# Fitting a helical minibinder to a DUF6593 protein

A glycine in a target loop offered no side chain of its own, yet the starting minibinder both packed against it and hydrogen-bonded to its backbone. The target was a DUF6593 domain-containing protein from Physalacriaceae.

Target sequence: MDFSLLESSLYNTVLVLPDGTPAYHIDTPFKLFGSSTRIKKITGATSSDMAVIQLNGWDASVVQVWGRDVCPHRANIFSASESWIGVDGQPYKWKQDMGDLYLVKNDGSHALVATYDRGSLGFFSKARLPKLTINPEGLAIADEIVATFIYMAQKRERRRRRNHV

Starting binder, 73 residues: MEERARRQLRALAELIERYVSGENPDESLDTLVEIYREFKELAEALGDPEAWKEFYRNYHRAIKRWLEEQDRQ

Co-folded model of the target and the binder:
């Protein structure tokens, strides 16, 4: 299942299906310190408050989906990958490679569950909007994948801004 | 042919812009999605990156407004 991001912002955007049907709305009201992002899931002609993401500096981040705590964690301070246990009871891990994010089963198989393509750096090219792809293996936890994806991408964005001014 | 298609792109973009500005508050989500689909098909044939950027931003705003109207119900 493919989701395009209509804006480059990972704080205020909408994820749409290929036909333009909106699926997830990402909204982050202005705050002086830290951020609190809300995700609504859109199904048919209705919407629901699905997730909350709080980035409180380097401490105590919060990621809740449908009221369940799913904040990914590192195995140690040197790990760039982060993992959690999905609502299906299975272990998952976000990994980074050459600036891309991808999700695998955190077991011996390392089955690919989701991929993120930032799209063309020719900025705002119509052919290559940023795209999150969730494979069939991830569809049972798709809402958790979307929320943890936004969290991981926001954290990476904050790290880049600190390093480059 | 290209000019006619660009006029239609602007017309579709204007429909979204008018909705964002407060017109047709009872507009259905299905109608907004149909406008997006038609715009996307036509714009892909023409290859105009500036038109794409503004339309995507306004479509995002339209979805946000649609959500706000649902909350008022």

All structures and binding effects described here were computed, not measured. Each design added swaps to the best binder so far, called the reference. Swaps always refer to binder residues.

## Helix 3 and the target's strands

The first design combined G47S, K64E and L67Y. In the starting binder, G47 grazed target K126, K64 grazed target H25 and D27, and L67 rested on target H25 and I42. Predicted association was strongly disfavored relative to the reference, so the swaps were dropped. E64 hydrogen-bonded to H25, while Y67 left H25 for target A45 and the G44 backbone. Binder D71 lost its salt bridge to target K40, suggesting that the larger ring displaced the helix end.

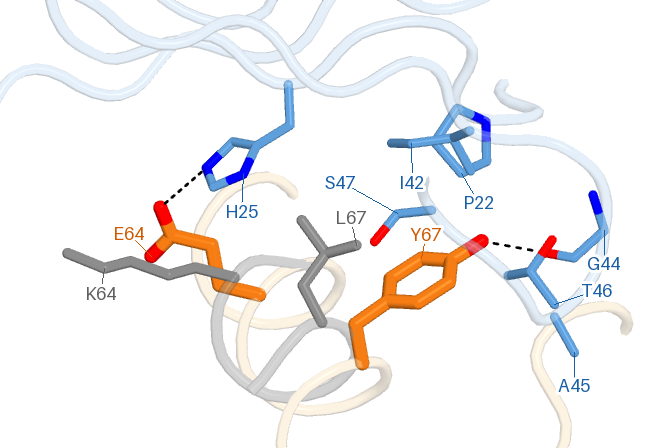
L67Y and K64E near target H25, I42, G44 and A45, with old side chains gray, new ones orange and target residues blue. The close-ups each come from a single predicted structure, whose polar contacts are dashed; the description keeps to bonds found in a majority of the models.

Next came W52D, Y59S and H60T. W52 had no lasting contact, but Y59 touched target L6 and bonded to the target G20 backbone, while H60 engaged target E7, T13 and V14. The modelled interface became much weaker. The binder could not be placed reliably, perhaps because small polar side chains could not fill the space left by the rings.

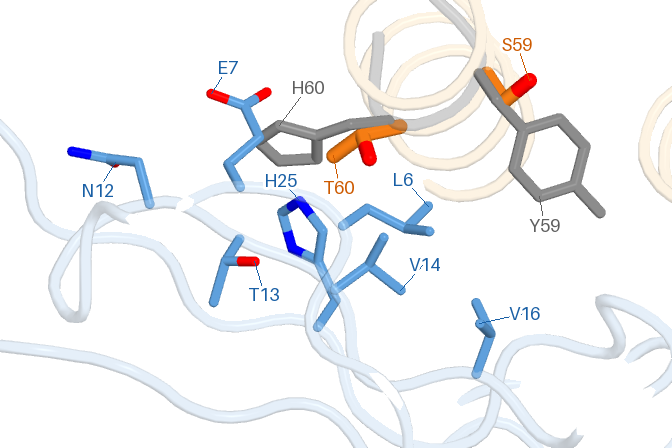
H60T and Y59S, laid onto the reference pose, near target L6, E7, T13 and V14.

G47Q, K53L and I63W changed the glycine near target K126, a lysine without a steady partner, and the isoleucine seated on target V14 and P22. They likely made a far looser binder. No dependable pose emerged, and tryptophan was plausibly too bulky for that seat.

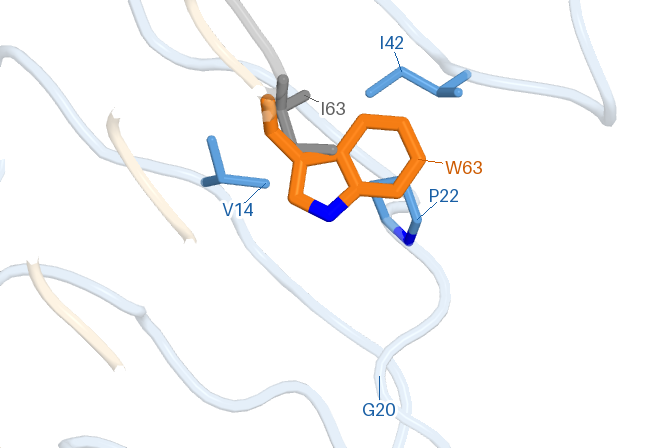
I63W beside target V14, G20, P22 and I42.

## The glycine loop and the length of helix 3

Another design carried V33M, D48F and K53L. V33 had lain against target G20 and T21, D48 had brushed target K126, and K53 had been free. The binder was predicted to underperform the reference. M33 kept T21 but lost G20, while F48 reached target A127 and binder R37 met target D19. The added contacts may not have compensated for a poorer fit at the glycine.

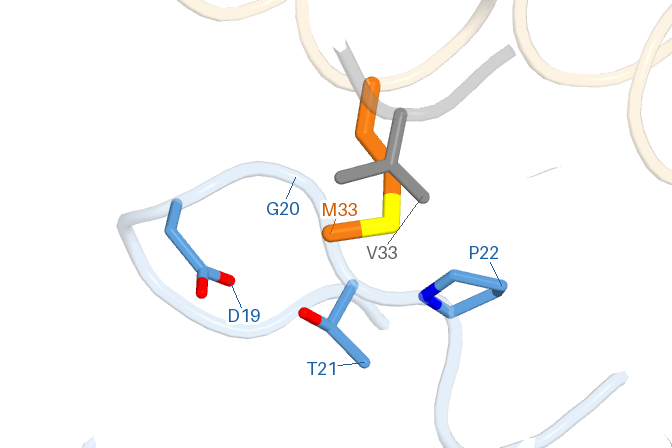
V33M against target D19, G20, T21 and P22.

Q8R, H60Y, Q70L and D71E followed. Q8 had no steady contact, H60 lay on target E7, T13 and V14, Q70 skimmed target A45, and D71 paired with target K40. The computed call was a gain, and this design became the reference.

Y60 added packing on target L6 and traded the E7 hydrogen bond for one to the target N12 backbone. L70 settled on target A45 and T46, whose methyl groups suit a nonpolar neighbor. E71 kept the salt bridge, R8 stayed unengaged, and binder V33 gained target D19. Broader packing probably helped, though no swap was tested alone.

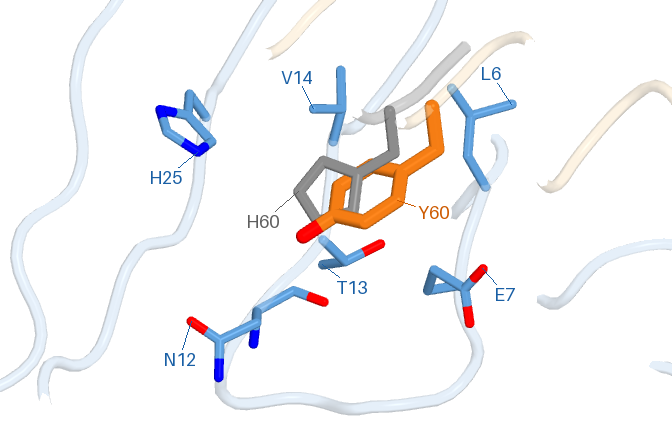
H60Y among target L6, E7, N12, T13 and V14.

The next design introduced R37I, Y56N, L67F and L70E. R37 had grazed target D19, Y56 had touched target L129, and the leucines had covered target H25, I42, A45 and T46. Association was predicted to be heavily disfavored. I37 packed on D19 and N56 on target L6 and L129, but F67 slid off H25 and E70 disengaged. Putting a charge at the nonpolar patch was one likely cost.

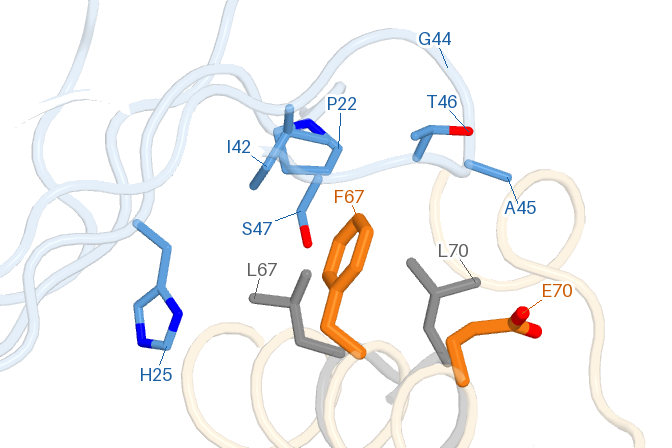
L67F and L70E near target H25, I42, A45, T46 and S47.

## Helix 2 along the glycine loop

R37M, K40E, R57Q and K64E each removed a positive charge. Binder K40 had bonded to the target P18 backbone, R37 and R57 had skimmed target D19 and E7 respectively, and K64 had lacked a steady partner. The computed interface became far weaker. M37 met D19 and E64 bonded to target H25, but E40 held nothing and binder Y60 lost its backbone bond. A more negative binder may have suited the acidic D19 and E7 poorly.

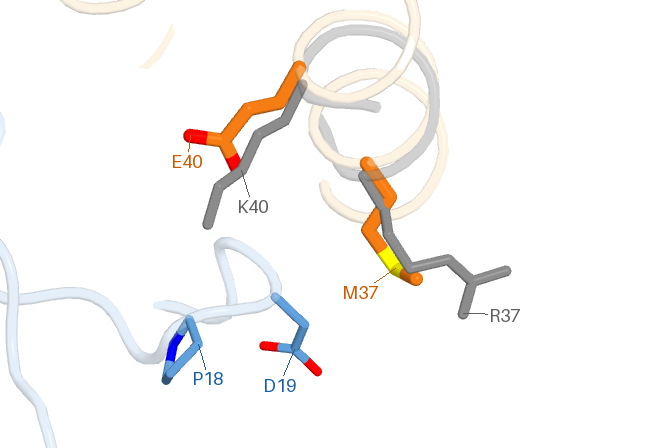
K40E and R37M beside target P18 and D19.

Y36R, R37H and E71W replaced the ring lying on target D19 and G20, the arginine just reaching D19, and the partner of target K40. A much looser binder was predicted, with no trustworthy pose. Losing both a flat cover for the glycine and a salt bridge could explain it.

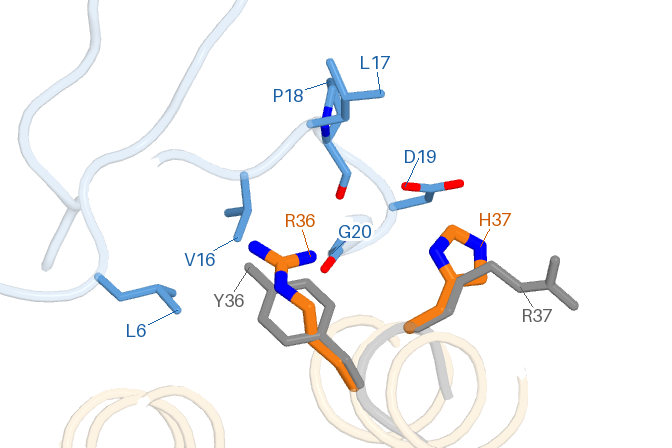
Y36R and R37H, laid onto the reference pose, near target P18, D19 and G20.

A5K, V33P, R37K and P49A came next. V33 had covered target D19 through T21, R37 and P49 had brushed target D19 and A127 respectively, and A5 had been unengaged. In the model, this binder fell short of the reference. P33 lost D19, and binder L29, K40 and W66 lost their holds on target P22, P18 and A45. Proline, which lacks a backbone amide hydrogen, may have distorted helix 2.

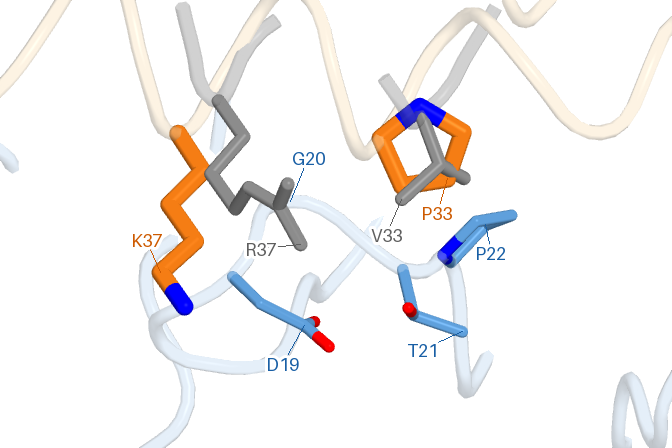
V33P and R37K along target D19, G20, T21 and P22.

L29E, I63F and E71L altered the leucine on target P22, the isoleucine on target V14 and P22, and the glutamate paired with target K40. The predicted call was a large loss. Without a reliable pose the cause remained uncertain, but a charge against proline, crowding at position 63 and the missing salt bridge were all candidates.

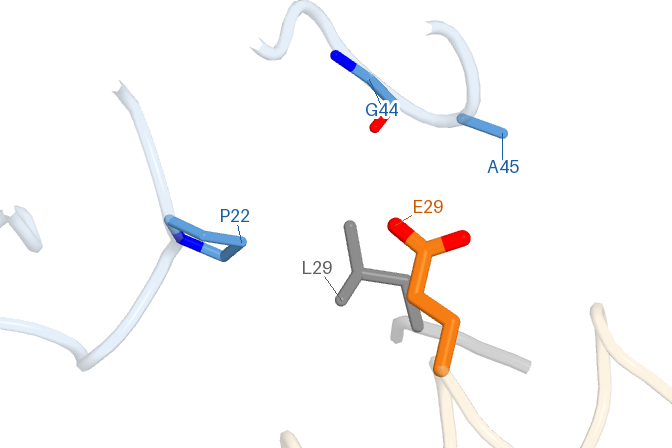
L29E, laid onto the reference pose, near target P22, G44 and A45.

## The surface around target L6 and L129

A further design combined K40S, Y56V and Y60H. Binder K40 had bonded to the target P18 backbone, Y56 had leaned on target L129, and Y60 had bonded to the target N12 backbone while packing nearby. Predicted association was favored over the reference, and this design took its place.

Both hydrogen bonds disappeared, and S40 made no steady contact. V56, however, touched target L6 as well as L129, and H60 kept the packing on target L6, E7, T13 and V14. A compact nonpolar side chain may have fitted the leucines better. Evidently neither bond was essential, and a swap from an earlier improvement could be undone.

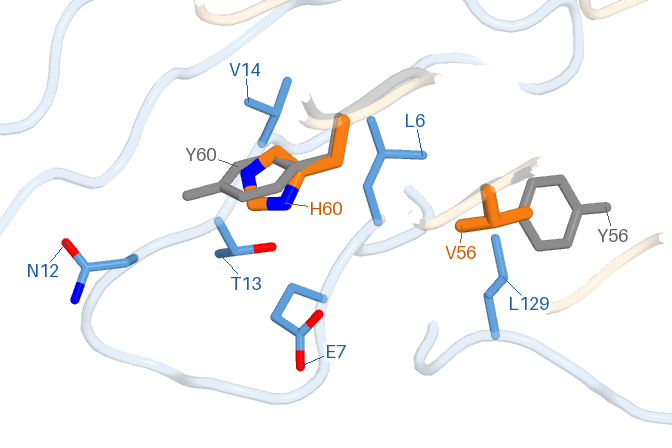
Y60H and Y56V near target L6, E7, N12, V14 and L129.

## Charged residues around the site

Y36R, K64E and E71L changed the ring on target D19 and G20, the lysine skimming target H25, and the partner of target K40. The modelled interface became much weaker. E64 engaged H25, but R36 kept only G20, binder V33 lost target D19 and T21, and L71 scarcely reached K40. As before, removing the ring and the salt bridge together seemed costly.

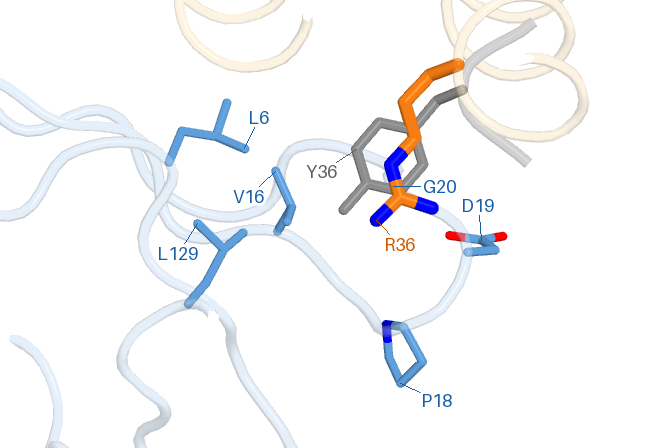
Y36R near target L6, P18, D19 and G20.

V33E, R37V, E44I and K64L followed. V33 had covered the glycine loop, R37 and K64 had grazed target D19 and H25 respectively, and E44 had formed a salt bridge with target K126 in this reference. The binder was expected to be looser. V37 and L64 packed on those neighbors, and E33 bonded to target T21. However, E33 also sat near the negative D19 and I44 let go of K126, so electrostatics probably outweighed the new packing.

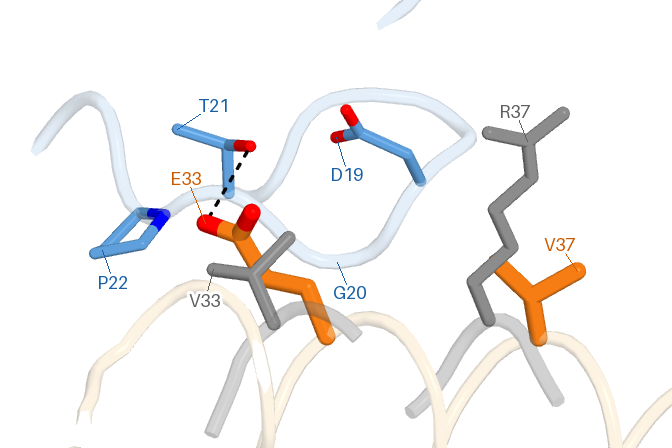
V33E and R37V beside target D19, G20 and T21.

Y59L, K64Q, L70M and E71Y all fell on helix 3. The old residues had, in order, held target L6 and G20, brushed H25, covered A45 and T46, and paired with target K40. This binder was predicted to trail the reference badly and had no convincing pose. Leucine could not reproduce tyrosine's hydrogen bond to G20, nor tyrosine the salt bridge, and either loss might have mattered.

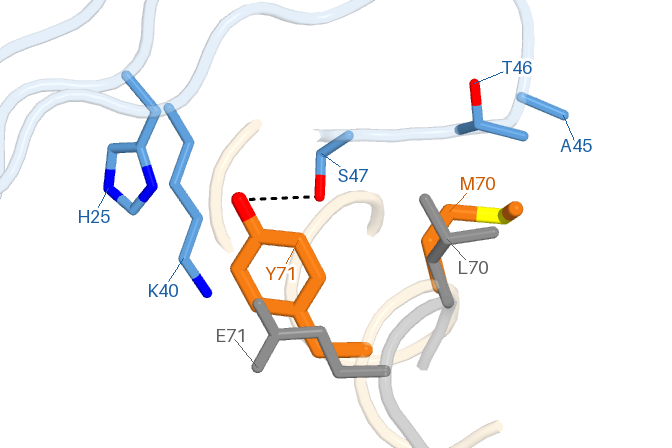
L70M and E71Y near target K40, A45, T46 and S47.

The next design carried V33E, R37Q, E44D and E50K. V33 had lain on the glycine loop, R37 had skimmed target D19, E44 had paired with target K126, and E50 had been free. The computed call was a loss. Q37 packed on D19, and E33 again bonded to target T21 while approaching D19's like charge. The shorter D44 touched K126 without a salt bridge. Repulsion at position 33 was again a plausible cause.

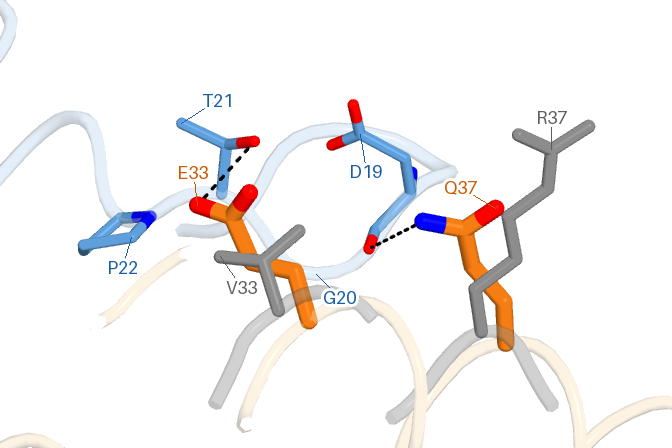
V33E and R37Q beside target D19, G20 and T21.

## Packing at target H25 and G20

E44D, V56L, K64L and L67F changed the partner of target K126, the valine on target L6 and L129, the lysine near target H25, and the leucine on target H25 and I42. Modelled association was strongly disfavored. L56 lost L6, but D44 kept the salt bridge, L64 packed on H25, and F67 retained the old partners. These contacts hardly explained so large a drop, although every design with a ring at position 67 had fared poorly.

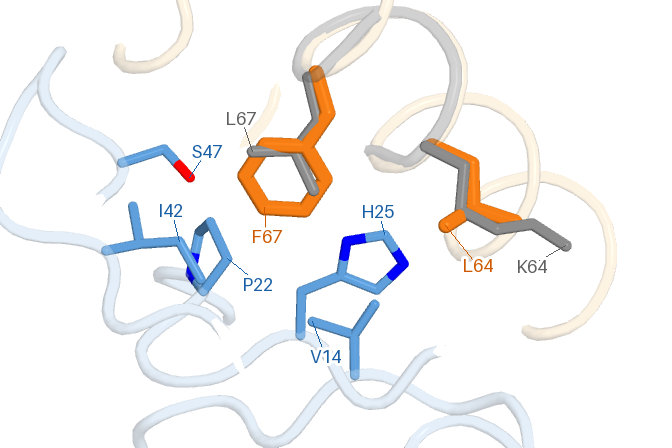
L67F and K64L near target V14, P22, H25 and I42.

R10D, Y36F and R37K replaced an unengaged arginine, the tyrosine on target D19 and G20, and the arginine grazing D19. The predicted interface became neither stronger nor weaker, and the reference stayed. F36 kept the same partners and K37 packed on D19, suggesting that the ring at position 36 mattered more than its hydroxyl.

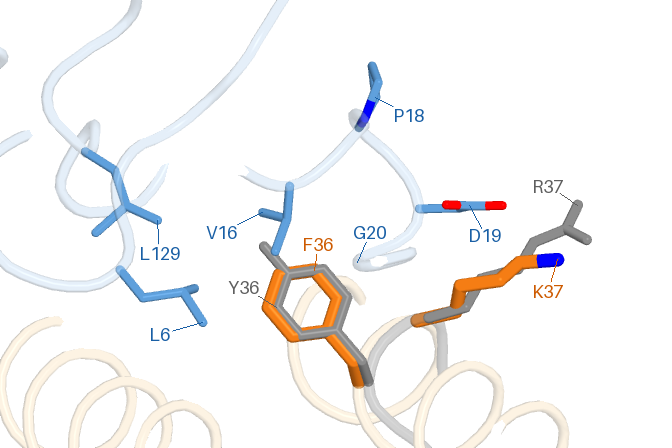
Y36F and R37K near target P18, D19 and G20.

## The whole interface

The best design carried Q8R, K40S, Y56V, Q70L and D71E, with histidine restored at position 60. It was predicted to bind far better than the start, with a confidently modelled interface.

Final binder: MEERARRRLRALAELIERYVSGENPDESLDTLVEIYREFSELAEALGDPEAWKEFVRNYHRAIKRWLEELERQ

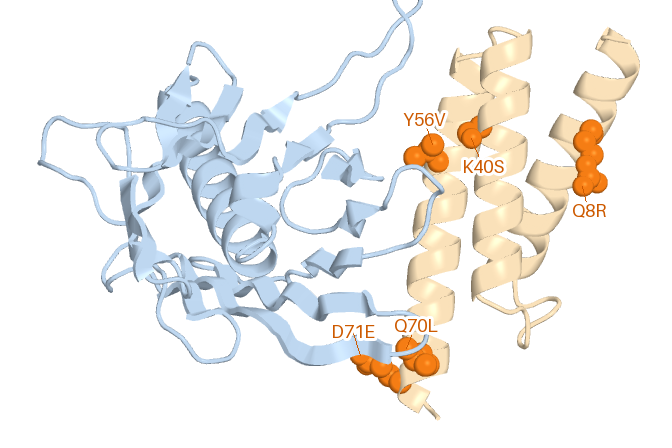
The final complex, with the target pale blue, the binder pale orange and side chains that differ from the start as orange spheres.

Because swaps came in groups, the preferences at single positions remained inferences. On binder helix 2, the predictions favored leucine at 29 against target P22, valine at 33 and an aromatic ring at 36 over the glycine loop, and glutamate at 44 facing target K126.

On helix 3, they favored a compact nonpolar residue at 56 against target L6 and L129, tyrosine at 59 for the target G20 backbone, and histidine or tyrosine at 60. Aliphatic side chains at 63, 67 and 70, alongside binder W66, covered target V14, P22, H25, I42, A45 and T46, and an acid at 71 paired with target K40.

The predictions went against designs with rings at 63 or 67, proline, methionine or glutamate at 33, arginine at 36, glutamate at 64 or 70, or no acid at 71. Extra contacts elsewhere did not rescue those designs.